Designing an antibody Fv against a bacterial YlxR domain-containing protein

The target is a bacterial YlxR domain-containing protein: MGRKGIPGQRHIPQRTCAGCGAKRPKREMVRIVRLANGEVAVDTTGKRPGRGTYLCPVLSCWETALKRGRLDHALRGPLSSQDRDALRAYALAHLSPRPEAKEA

The starting Fv, numbered sequentially along each chain, is: VH: QVQLVQSGAEVKKPGASVKVSCKAFGYTFTPSLIHWVRQAPGQGLEWVGWIAPGYGYARYAQKFQGRVTMTRDTSISTAYMELSRLRSDDTAVYYCARLSFRGLYITLEYWGQGTMVTVSS VL: DIQMTQSPSSVSASVGDRVTIACQASQSISNRLNWYQQRPGKAPQLLIYKASTLQSGVPSRFSGSGSGTDFTLTINSLQPEDFATYYCQQSYNLPWTFGGGTKLEIK

This is the structural model for those sequences.
């Protein structure tokens, strides 16, 4: 079976997760950006100017990225403890979890 | 509109446990963290902890670690805080509050009406 | 833990007065400072977040300022409904901590 000259295929940009290293379509990922004023933000539009990186919408990827300076490196500067706490709270609030057993 | 409705006042003896409920209305329950804050009579506010209702994951202030348990029942949009081995200094109004974001800035915008827990011999 | 110190603990003022409440953090919290109003028998209500941003629906006579360790809540042209206790709160690190409160009494 031969595939001859596939006409213009829709281009789906890929990005690497700063947590797990997987490559996934950009639209399936959450962009984290360092703005010009130095503040860190979650960029829900994908268009905010600044140094950006991407995370899977999976809590473990965010926790991993917050460790060992990974997110600091990707965003070209240190994260404050407030940045880390806010990103963690955001992940816990907005990422879909698996159901868990009832034990605190 | 967003509303948090808490269970009624409780009177307990030292050594007992209390479980306070917080039922959420007017928003999608599971993605929003619920914080618990208490206020002893005539005193200021003290953060107790939070629960992420979707995950069932909770974090407690160190002062309460080992005595507090936060749970939820997502089928009825309700969060719970249980405090065990009660002491007289646990007498307080216990508030639930929903975390809100302004960008990445986090606030406690919506509060329940409070639940008075009185611990007396 | 970050300690939050409010002053004064209480203030008595007349309608129309300008009232200023101070809040000091034990370490820099950048602009991660909120102000709450609590009327007797009611839950706290968010007034100001991010040091100086008014919450939706809050009258413009309220304002906040400061950064780092020193913060101020100002009420211009005090109204009878402003009788309440005011709390600052840092949202920089967990555990979140509150100031001891400032009780505003209307003469």
């Amino acid at each position: 079976m031969g595939r001859k000259g596939i006409p213009g295929q829709r281009h789906i940009p890929q990005r690497t997760c700063a947590g797990c290293g997987a490559k996934r379509p950009k639209r399936e990922m959450v962009r984290i950006v360092r703005l010009a004023n130095g503040e860190v933000a979650v960029d829900t539009t994908g268009k905010r100017p600044g140094r950006g990186t991407y995370l899977c919408p999976v809590l473990s990827c965010w926790e991993t990225a917050l460790k060992r300076g990974r997110l600091d490196h990707a965003l070209r500067g240190p994260l404050s403890s407030q940045d880390r706490d806010a990103l963690r709270a955001y992940a816990l609030a907005h990422l879909s979890p698996r159901p868990e057993a009832k034990e605190a | 509109q967003v509303q948090l409705v808490q269970s009624g006042a409780e009177v307990k003896k030292p050594g007992a446990s209390v479980k306070v409920s917080c039922k959420a209305f007017g928003y999608t329950f599971t993605p929003s963290l619920i914080h618990w804050v208490r206020q002893a009579p005539g005193q200021g506010l003290e953060w107790v902890g939070w629960i992420a209702p979707g995950y069932g994951y909770a974090r407690y202030a160190q002062k309460f670690q080992g005595r507090v348990t936060m749970t939820r029942d997502t089928s009825i949009s309700t969060a719970y805080m249980e405090l065990s081995r009660l002491r007289s200094d646990d007498t307080a109004v216990y508030y639930c509050a929903r975390l809100s974001f302004r960008g990445l800035y986090i606030t406690l915008e919506y509060w329940g009406q409070g639940t008075m827990v009185t611990v007396s011999s | 833990d970050i300690q939050m110190t409010q002053s004064p603990s209480s203030v008595s003022a007349s309608v129309g007065d300008r009232v200023t409440i101070a809040c000091q953090a034990s370490q820099s919290i950048s602009n991660r400072l909120n102000w709450y109003q609590q009327r007797p028998g009611k839950a706290p209500q968010l007034l100001i977040y991010k040091a100086s941003t008014l919450q939706s629906g809050v009258p413009s006579r309220f304002s906040g300022s400061g950064s780092g360790t020193d913060f101020t809540l100002t009420i211009n042209s005090l109204q009878p409904e402003d009788f309440a206790t005011y709390y600052c709160q840092q949202s920089y690190n967990l555990p979140w901590t509150f100031g001891g409160g400032t009780k505003l009494e209307i003469k």

All structures and binding effects described here are computed rather than measured.

The first variant, heavy-chain L99R + L104N, underperforms the starting design in silico, so the start remains the reference. Heavy-chain L104, in CDR-H3, lies against target V40, A41, V42, A86, L87 and Y90, while L99 only grazes target A89. The variant has no reliable pose. A polar amide probably suits that hydrophobic patch poorly, though the new arginine may also contribute.

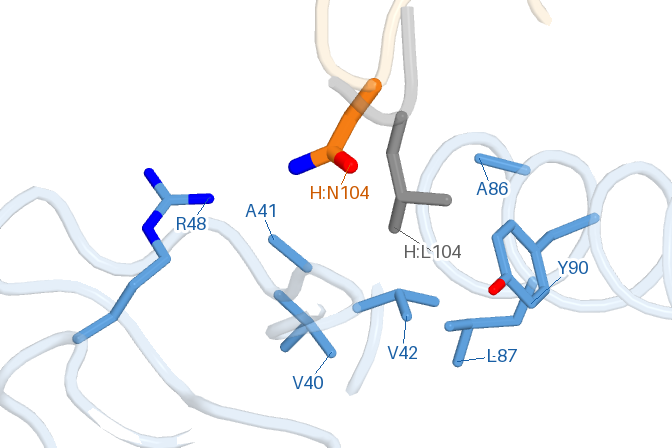
Heavy-chain L104N, with the old side chain gray, the new one orange, and target residues including V40, V42, L87 and Y90 blue. Throughout, dashed lines are the polar contacts of just the one model drawn; the text follows the consensus of the predictions, so the two can differ.

Heavy-chain P31K + S32Y with light-chain N93S is predicted to be advantageous and becomes the reference. In CDR-H1, proline's packing on target A93 gives way to glancing contacts from lysine and tyrosine. The light chain loses a hydrogen bond to target S81, while heavy-chain Y55 gains packing on target S96. These trades do not clearly explain the gain.

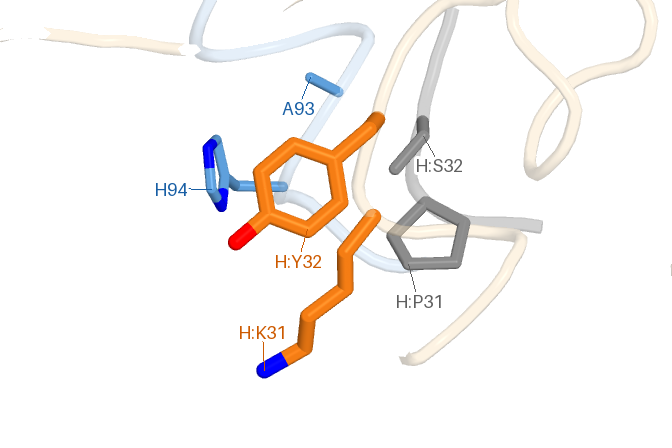
Heavy-chain P31K + S32Y beside target A93 and H94.

For heavy-chain L33F + Y55Q, the predicted effect is strongly negative. In the reference, L33 rests on target L92 and A93. Y55, in CDR-H2, covers target L59, L92, L95, S96 and P97 and hydrogen-bonds to the S96 backbone. The variant cannot be placed confidently. Glutamine may be unable to replace the broad ring, or phenylalanine may crowd the target helix.

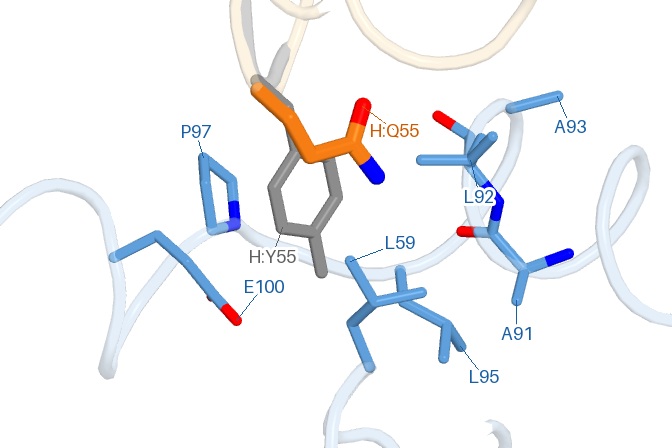
Heavy-chain Y55Q overlaid on the reference pose, near target L59, L92, L95 and P97.

Heavy-chain T30Q + G54L with light-chain S30L underperforms in silico. The original residues only brush target A93, P97 and Q82, respectively, and no dependable pose emerges for their replacements. All three side chains grow, so crowding is plausible, as is the loss of a loop shape that glycine allows.

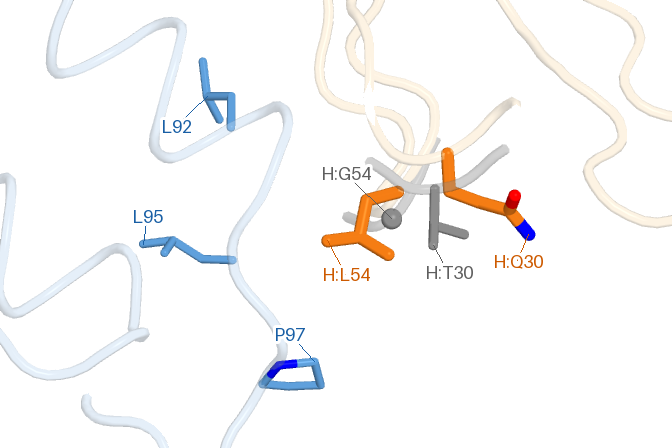
Heavy-chain T30Q + G54L with target L92, L95 and P97.

Light-chain Y92F + L94F outperforms the reference in silico, and both changes are carried forward. In CDR-L3, position 92 trades packing on target Q82 for a hydrogen bond between their backbones. F94 lies against target D85, whereas leucine had no lasting contact. The added surface and bond may outweigh the loss of heavy-chain Y55 packing on target S96, but neither change can be credited alone.

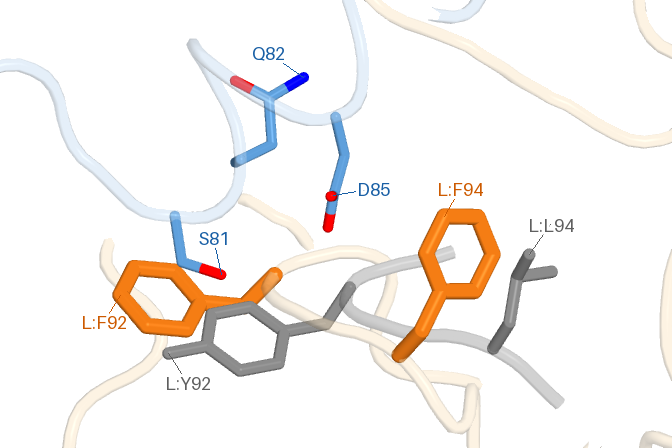
Light-chain Y92F + L94F beside target S81, Q82 and D85.

Heavy-chain A58T + S100T with light-chain N31S is predicted to be severely damaging. None of the original residues touches the target steadily, and the variant yields no trustworthy pose, so contacts do not explain the result.

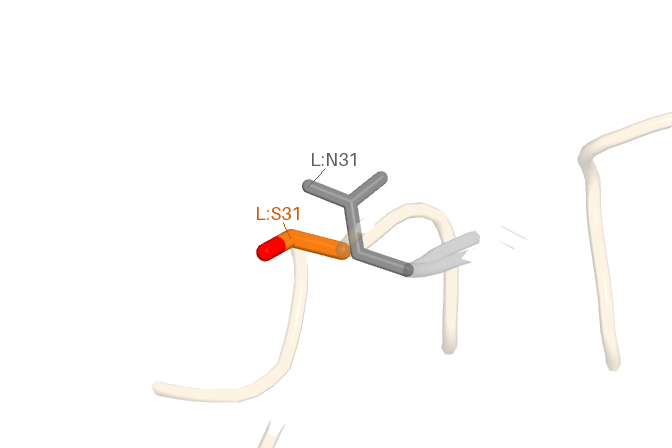
Light-chain N31S, with no target residue close enough to draw.

Heavy-chain R102H with light-chain S93T + F94P underperforms by a wide margin in silico. Position 102 has no steady contact either way. Light-chain T93 gains a hydrogen bond to target D85, and P94 still lies against that residue. Heavy-chain Y105 also gains a hydrogen bond, to target E39. However, heavy-chain L33 loses its packing on target A89, and Y55 loses both packing and a hydrogen bond at target L95. Local gains may come at the price of shifting the whole Fv.

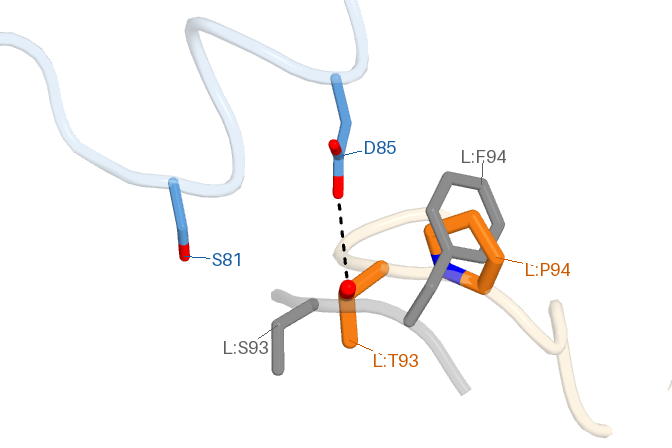
Light-chain S93T + F94P beside target S81 and D85.

The predicted effect of heavy-chain W50V + F101V is strongly negative. In the reference, W50 meets target L92 and F101 spans target A89, Y90 and H94. The variant's placement is uncertain. Valine is still hydrophobic, but probably too short to reach the helix surface that these rings cover.

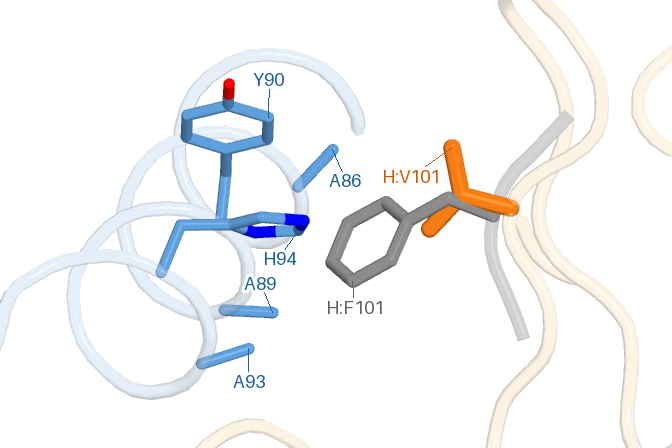
Heavy-chain F101V overlaid on the reference pose, near target A89, Y90 and H94.

Heavy-chain Y57R + L104G is predicted to be highly damaging. R57 forms a salt bridge with target E63 but gives up tyrosine's packing on target L59 and L92. G104 only skims the patch that leucine filled, and a backbone hydrogen bond to target Q82 disappears. The new charge pair, even with added heavy-chain Y105 packing on target Q82, apparently cannot repay so much lost hydrophobic contact.

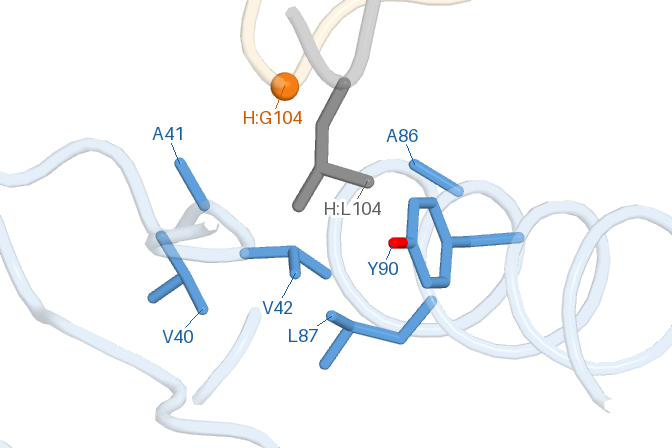
Heavy-chain L104G with target V40, A41, V42, A86, L87 and Y90.

Heavy-chain F101A with light-chain F92K + F94P greatly underperforms in silico. Three rings go at once: one on target A89, Y90 and H94, one on the residue whose backbone bonds to target Q82, and one on target D85. No reliable pose remains. Lost packing is a likely cause, although each position's share is unknown.

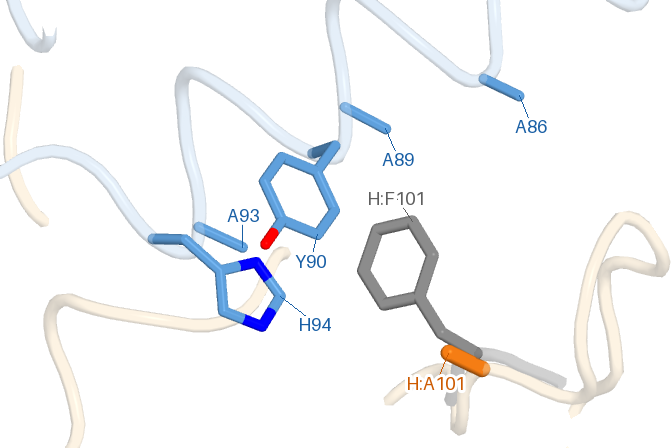
Heavy-chain F101A overlaid on the reference pose, near target A89, Y90 and H94.

For heavy-chain R102H + T107Y, the predicted effect is positive, and this variant becomes the reference. Neither position contacts the target steadily before or after, so any benefit is presumably indirect, perhaps through the shape of CDR-H3. R102H also appeared in an earlier, much poorer variant, which shows why a group's outcome cannot be assigned to each member.

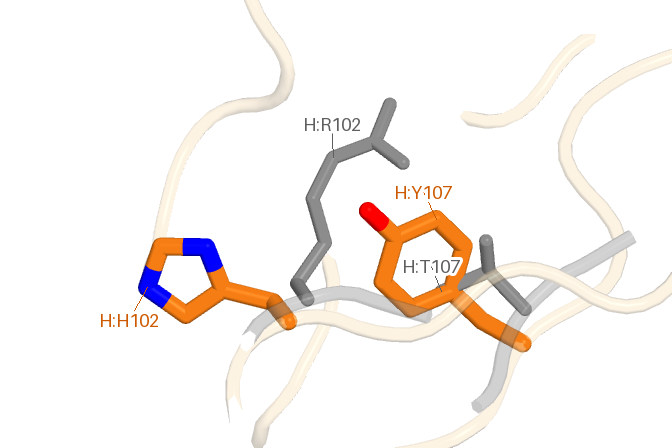
Heavy-chain R102H + T107Y, with no target residue near enough to show.

Heavy-chain Y55P with light-chain S93G is predicted to be very damaging. Y55 lies across target L59, L92, L95 and P97 and hydrogen-bonds to the target backbone at L95 and S96, whereas light-chain S93 only grazes target S81 and D85. The variant has no convincing pose. Proline lacks both the aromatic ring and the hydroxyl, making position 55 the likelier cause.

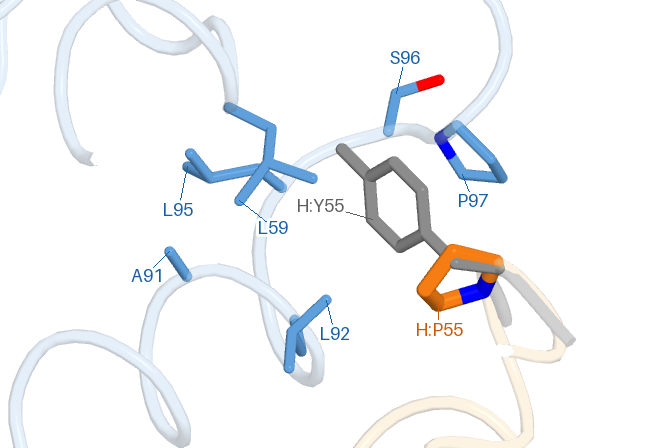
Heavy-chain Y55P overlaid on the reference pose, near target L59, L92, L95, S96 and P97.

Heavy-chain T30G with light-chain S91P + S93R underperforms the reference in silico. Positions 30 and 91 keep their faint contacts, and R93 settles against target S81, which serine only brushed. These contacts do not account for the decline; glycine and proline may alter the loops' preferred shapes.

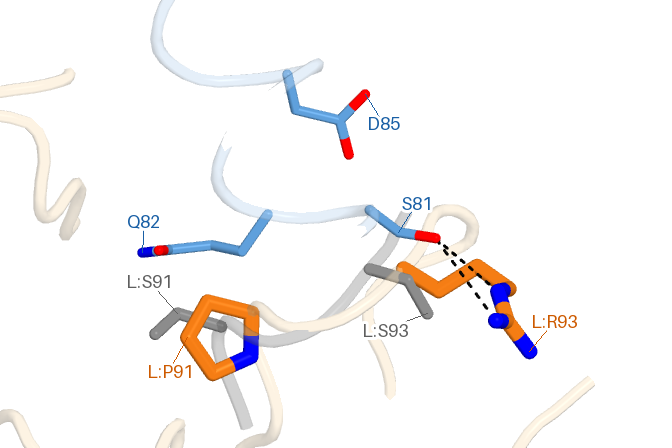
Light-chain S91P + S93R beside target S81, Q82 and D85.

Heavy-chain L99N with light-chain S30N is predicted to be tolerated, with no clear gain, so the reference stays. Position 99 loses a faint touch on target A89, and position 30 still has no steady contact. Shifts elsewhere may cancel out: for example, heavy-chain F101 gains packing on target A93 while heavy-chain L33 loses it on target A89.

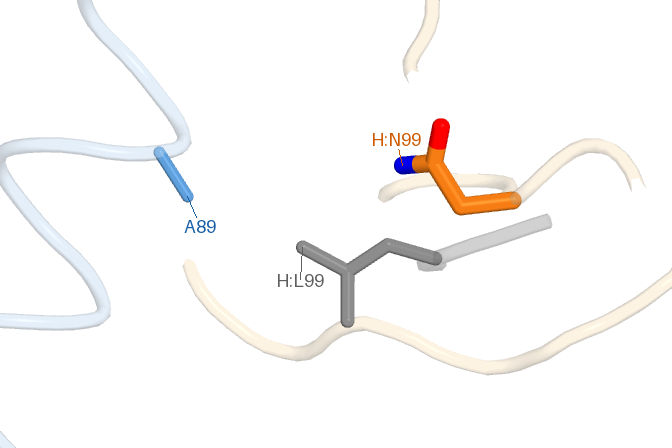
Heavy-chain L99N near target A89.

Heavy-chain A58T + S100T has a roughly neutral predicted effect and is not kept. Neither position engages the target. Heavy-chain I106 loses packing on target D85, perhaps offset as heavy-chain R59 moves clear of the like-charged target R88. This casts suspicion on light-chain N31S in the earlier variant containing this pair, although the reference has also changed since then.

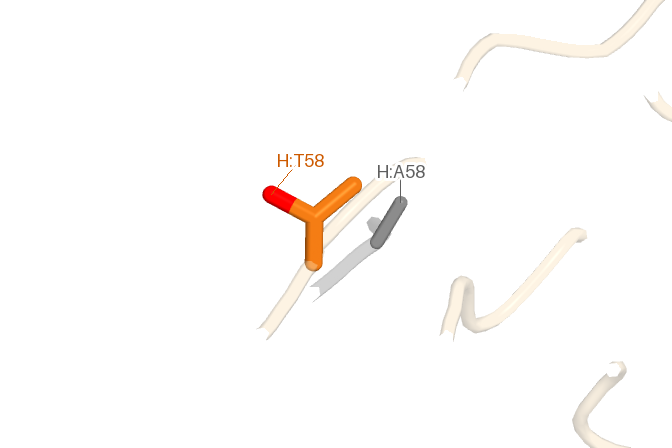
Heavy-chain A58T, with no target residue within drawing range.

Light-chain F92Y + F94L underperforms sharply in silico. It restores the starting residues where the reference has a backbone bond to target Q82 and packing on target D85, and leaves no dependable pose. The reversal supports the value of the phenylalanine pair without separating its members.

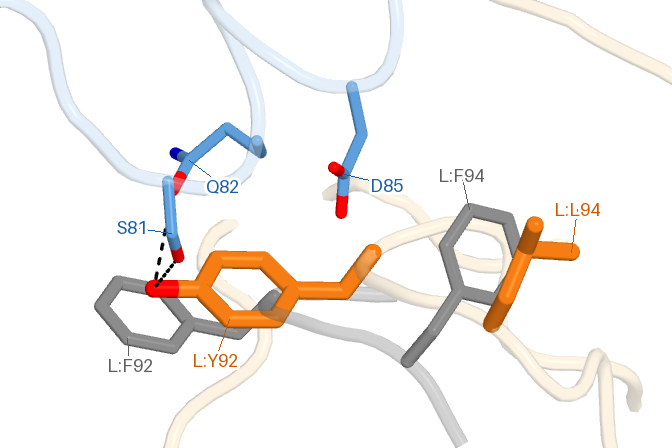
Light-chain F92Y + F94L beside target S81, Q82 and D85.

For heavy-chain Y105F with light-chain F92L, the predicted effect is negative. F105 rests on target E39, whereas tyrosine only grazed target Q82, and light-chain L92 keeps the backbone bond to Q82. However, heavy-chain L104 loses packing on target V42, and heavy-chain I106 on target D85, suggesting that CDR-H3 sits less snugly.

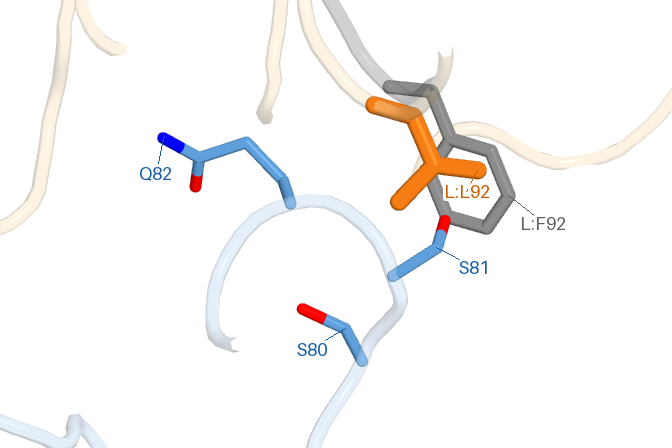
Light-chain F92L beside target S80, S81 and Q82.

Heavy-chain A52I + G54E with light-chain S93A is predicted to be severely damaging. In the reference, A52 sits against target L92, G54 brushes target P97, and S93 lightly touches target S81 and D85. The variant cannot be positioned reliably. Larger side chains in CDR-H2 may push the loop away from the target.

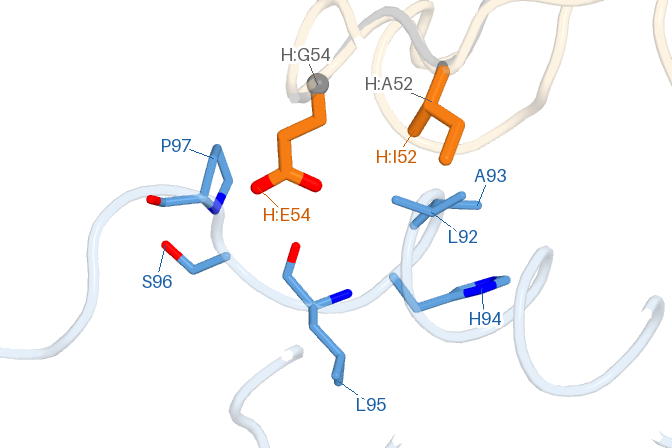
Heavy-chain A52I + G54E overlaid on the reference pose, near target L92, L95 and P97.

The best design overall carries heavy-chain P31K + S32Y + R102H + T107Y and light-chain Y92F + N93S + L94F. It far outperforms the start in silico, and its predicted interface is moderately confident. Its sequence is: VH: QVQLVQSGAEVKKPGASVKVSCKAFGYTFTKYLIHWVRQAPGQGLEWVGWIAPGYGYARYAQKFQGRVTMTRDTSISTAYMELSRLRSDDTAVYYCARLSFHGLYIYLEYWGQGTMVTVSS VL: DIQMTQSPSSVSASVGDRVTIACQASQSISNRLNWYQQRPGKAPQLLIYKASTLQSGVPSRFSGSGSGTDFTLTINSLQPEDFATYYCQQSFSFPWTFGGGTKLEIK

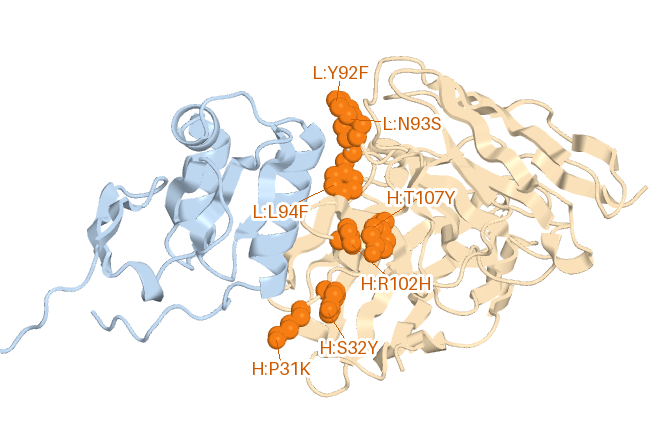
The final complex, with the target pale blue, the binder pale orange and side chains that differ from the start as orange spheres.

Against this target, the predictions favor hydrophobic and aromatic coverage of the helix from S81 to H94 and its flanks. Heavy-chain L104 fills the patch between that helix and target V40 to V42, and heavy-chain F101 covers target A89, Y90 and H94. Heavy-chain W50, Y55 and Y57 gather around target L92, with Y55 also bonding to the backbone of the following loop. Small residues appear preferable at heavy-chain 52 and 54. At the helix's polar end, the predictions favor light-chain F92 and F94 together, beside target Q82 and D85. Light-chain R32 and K50 form modelled salt bridges with target D83 and E39, though neither was varied.

The predictions disfavor variants that shrink the central hydrophobic side chains or make them polar, enlarge the small CDR-H2 residues, or put proline into CDR-L3, with the caveat that every change was tested alongside others. They favor keeping the heavy-chain core intact and adjusting its surroundings, rather than trading its packing for a new hydrogen bond or salt bridge.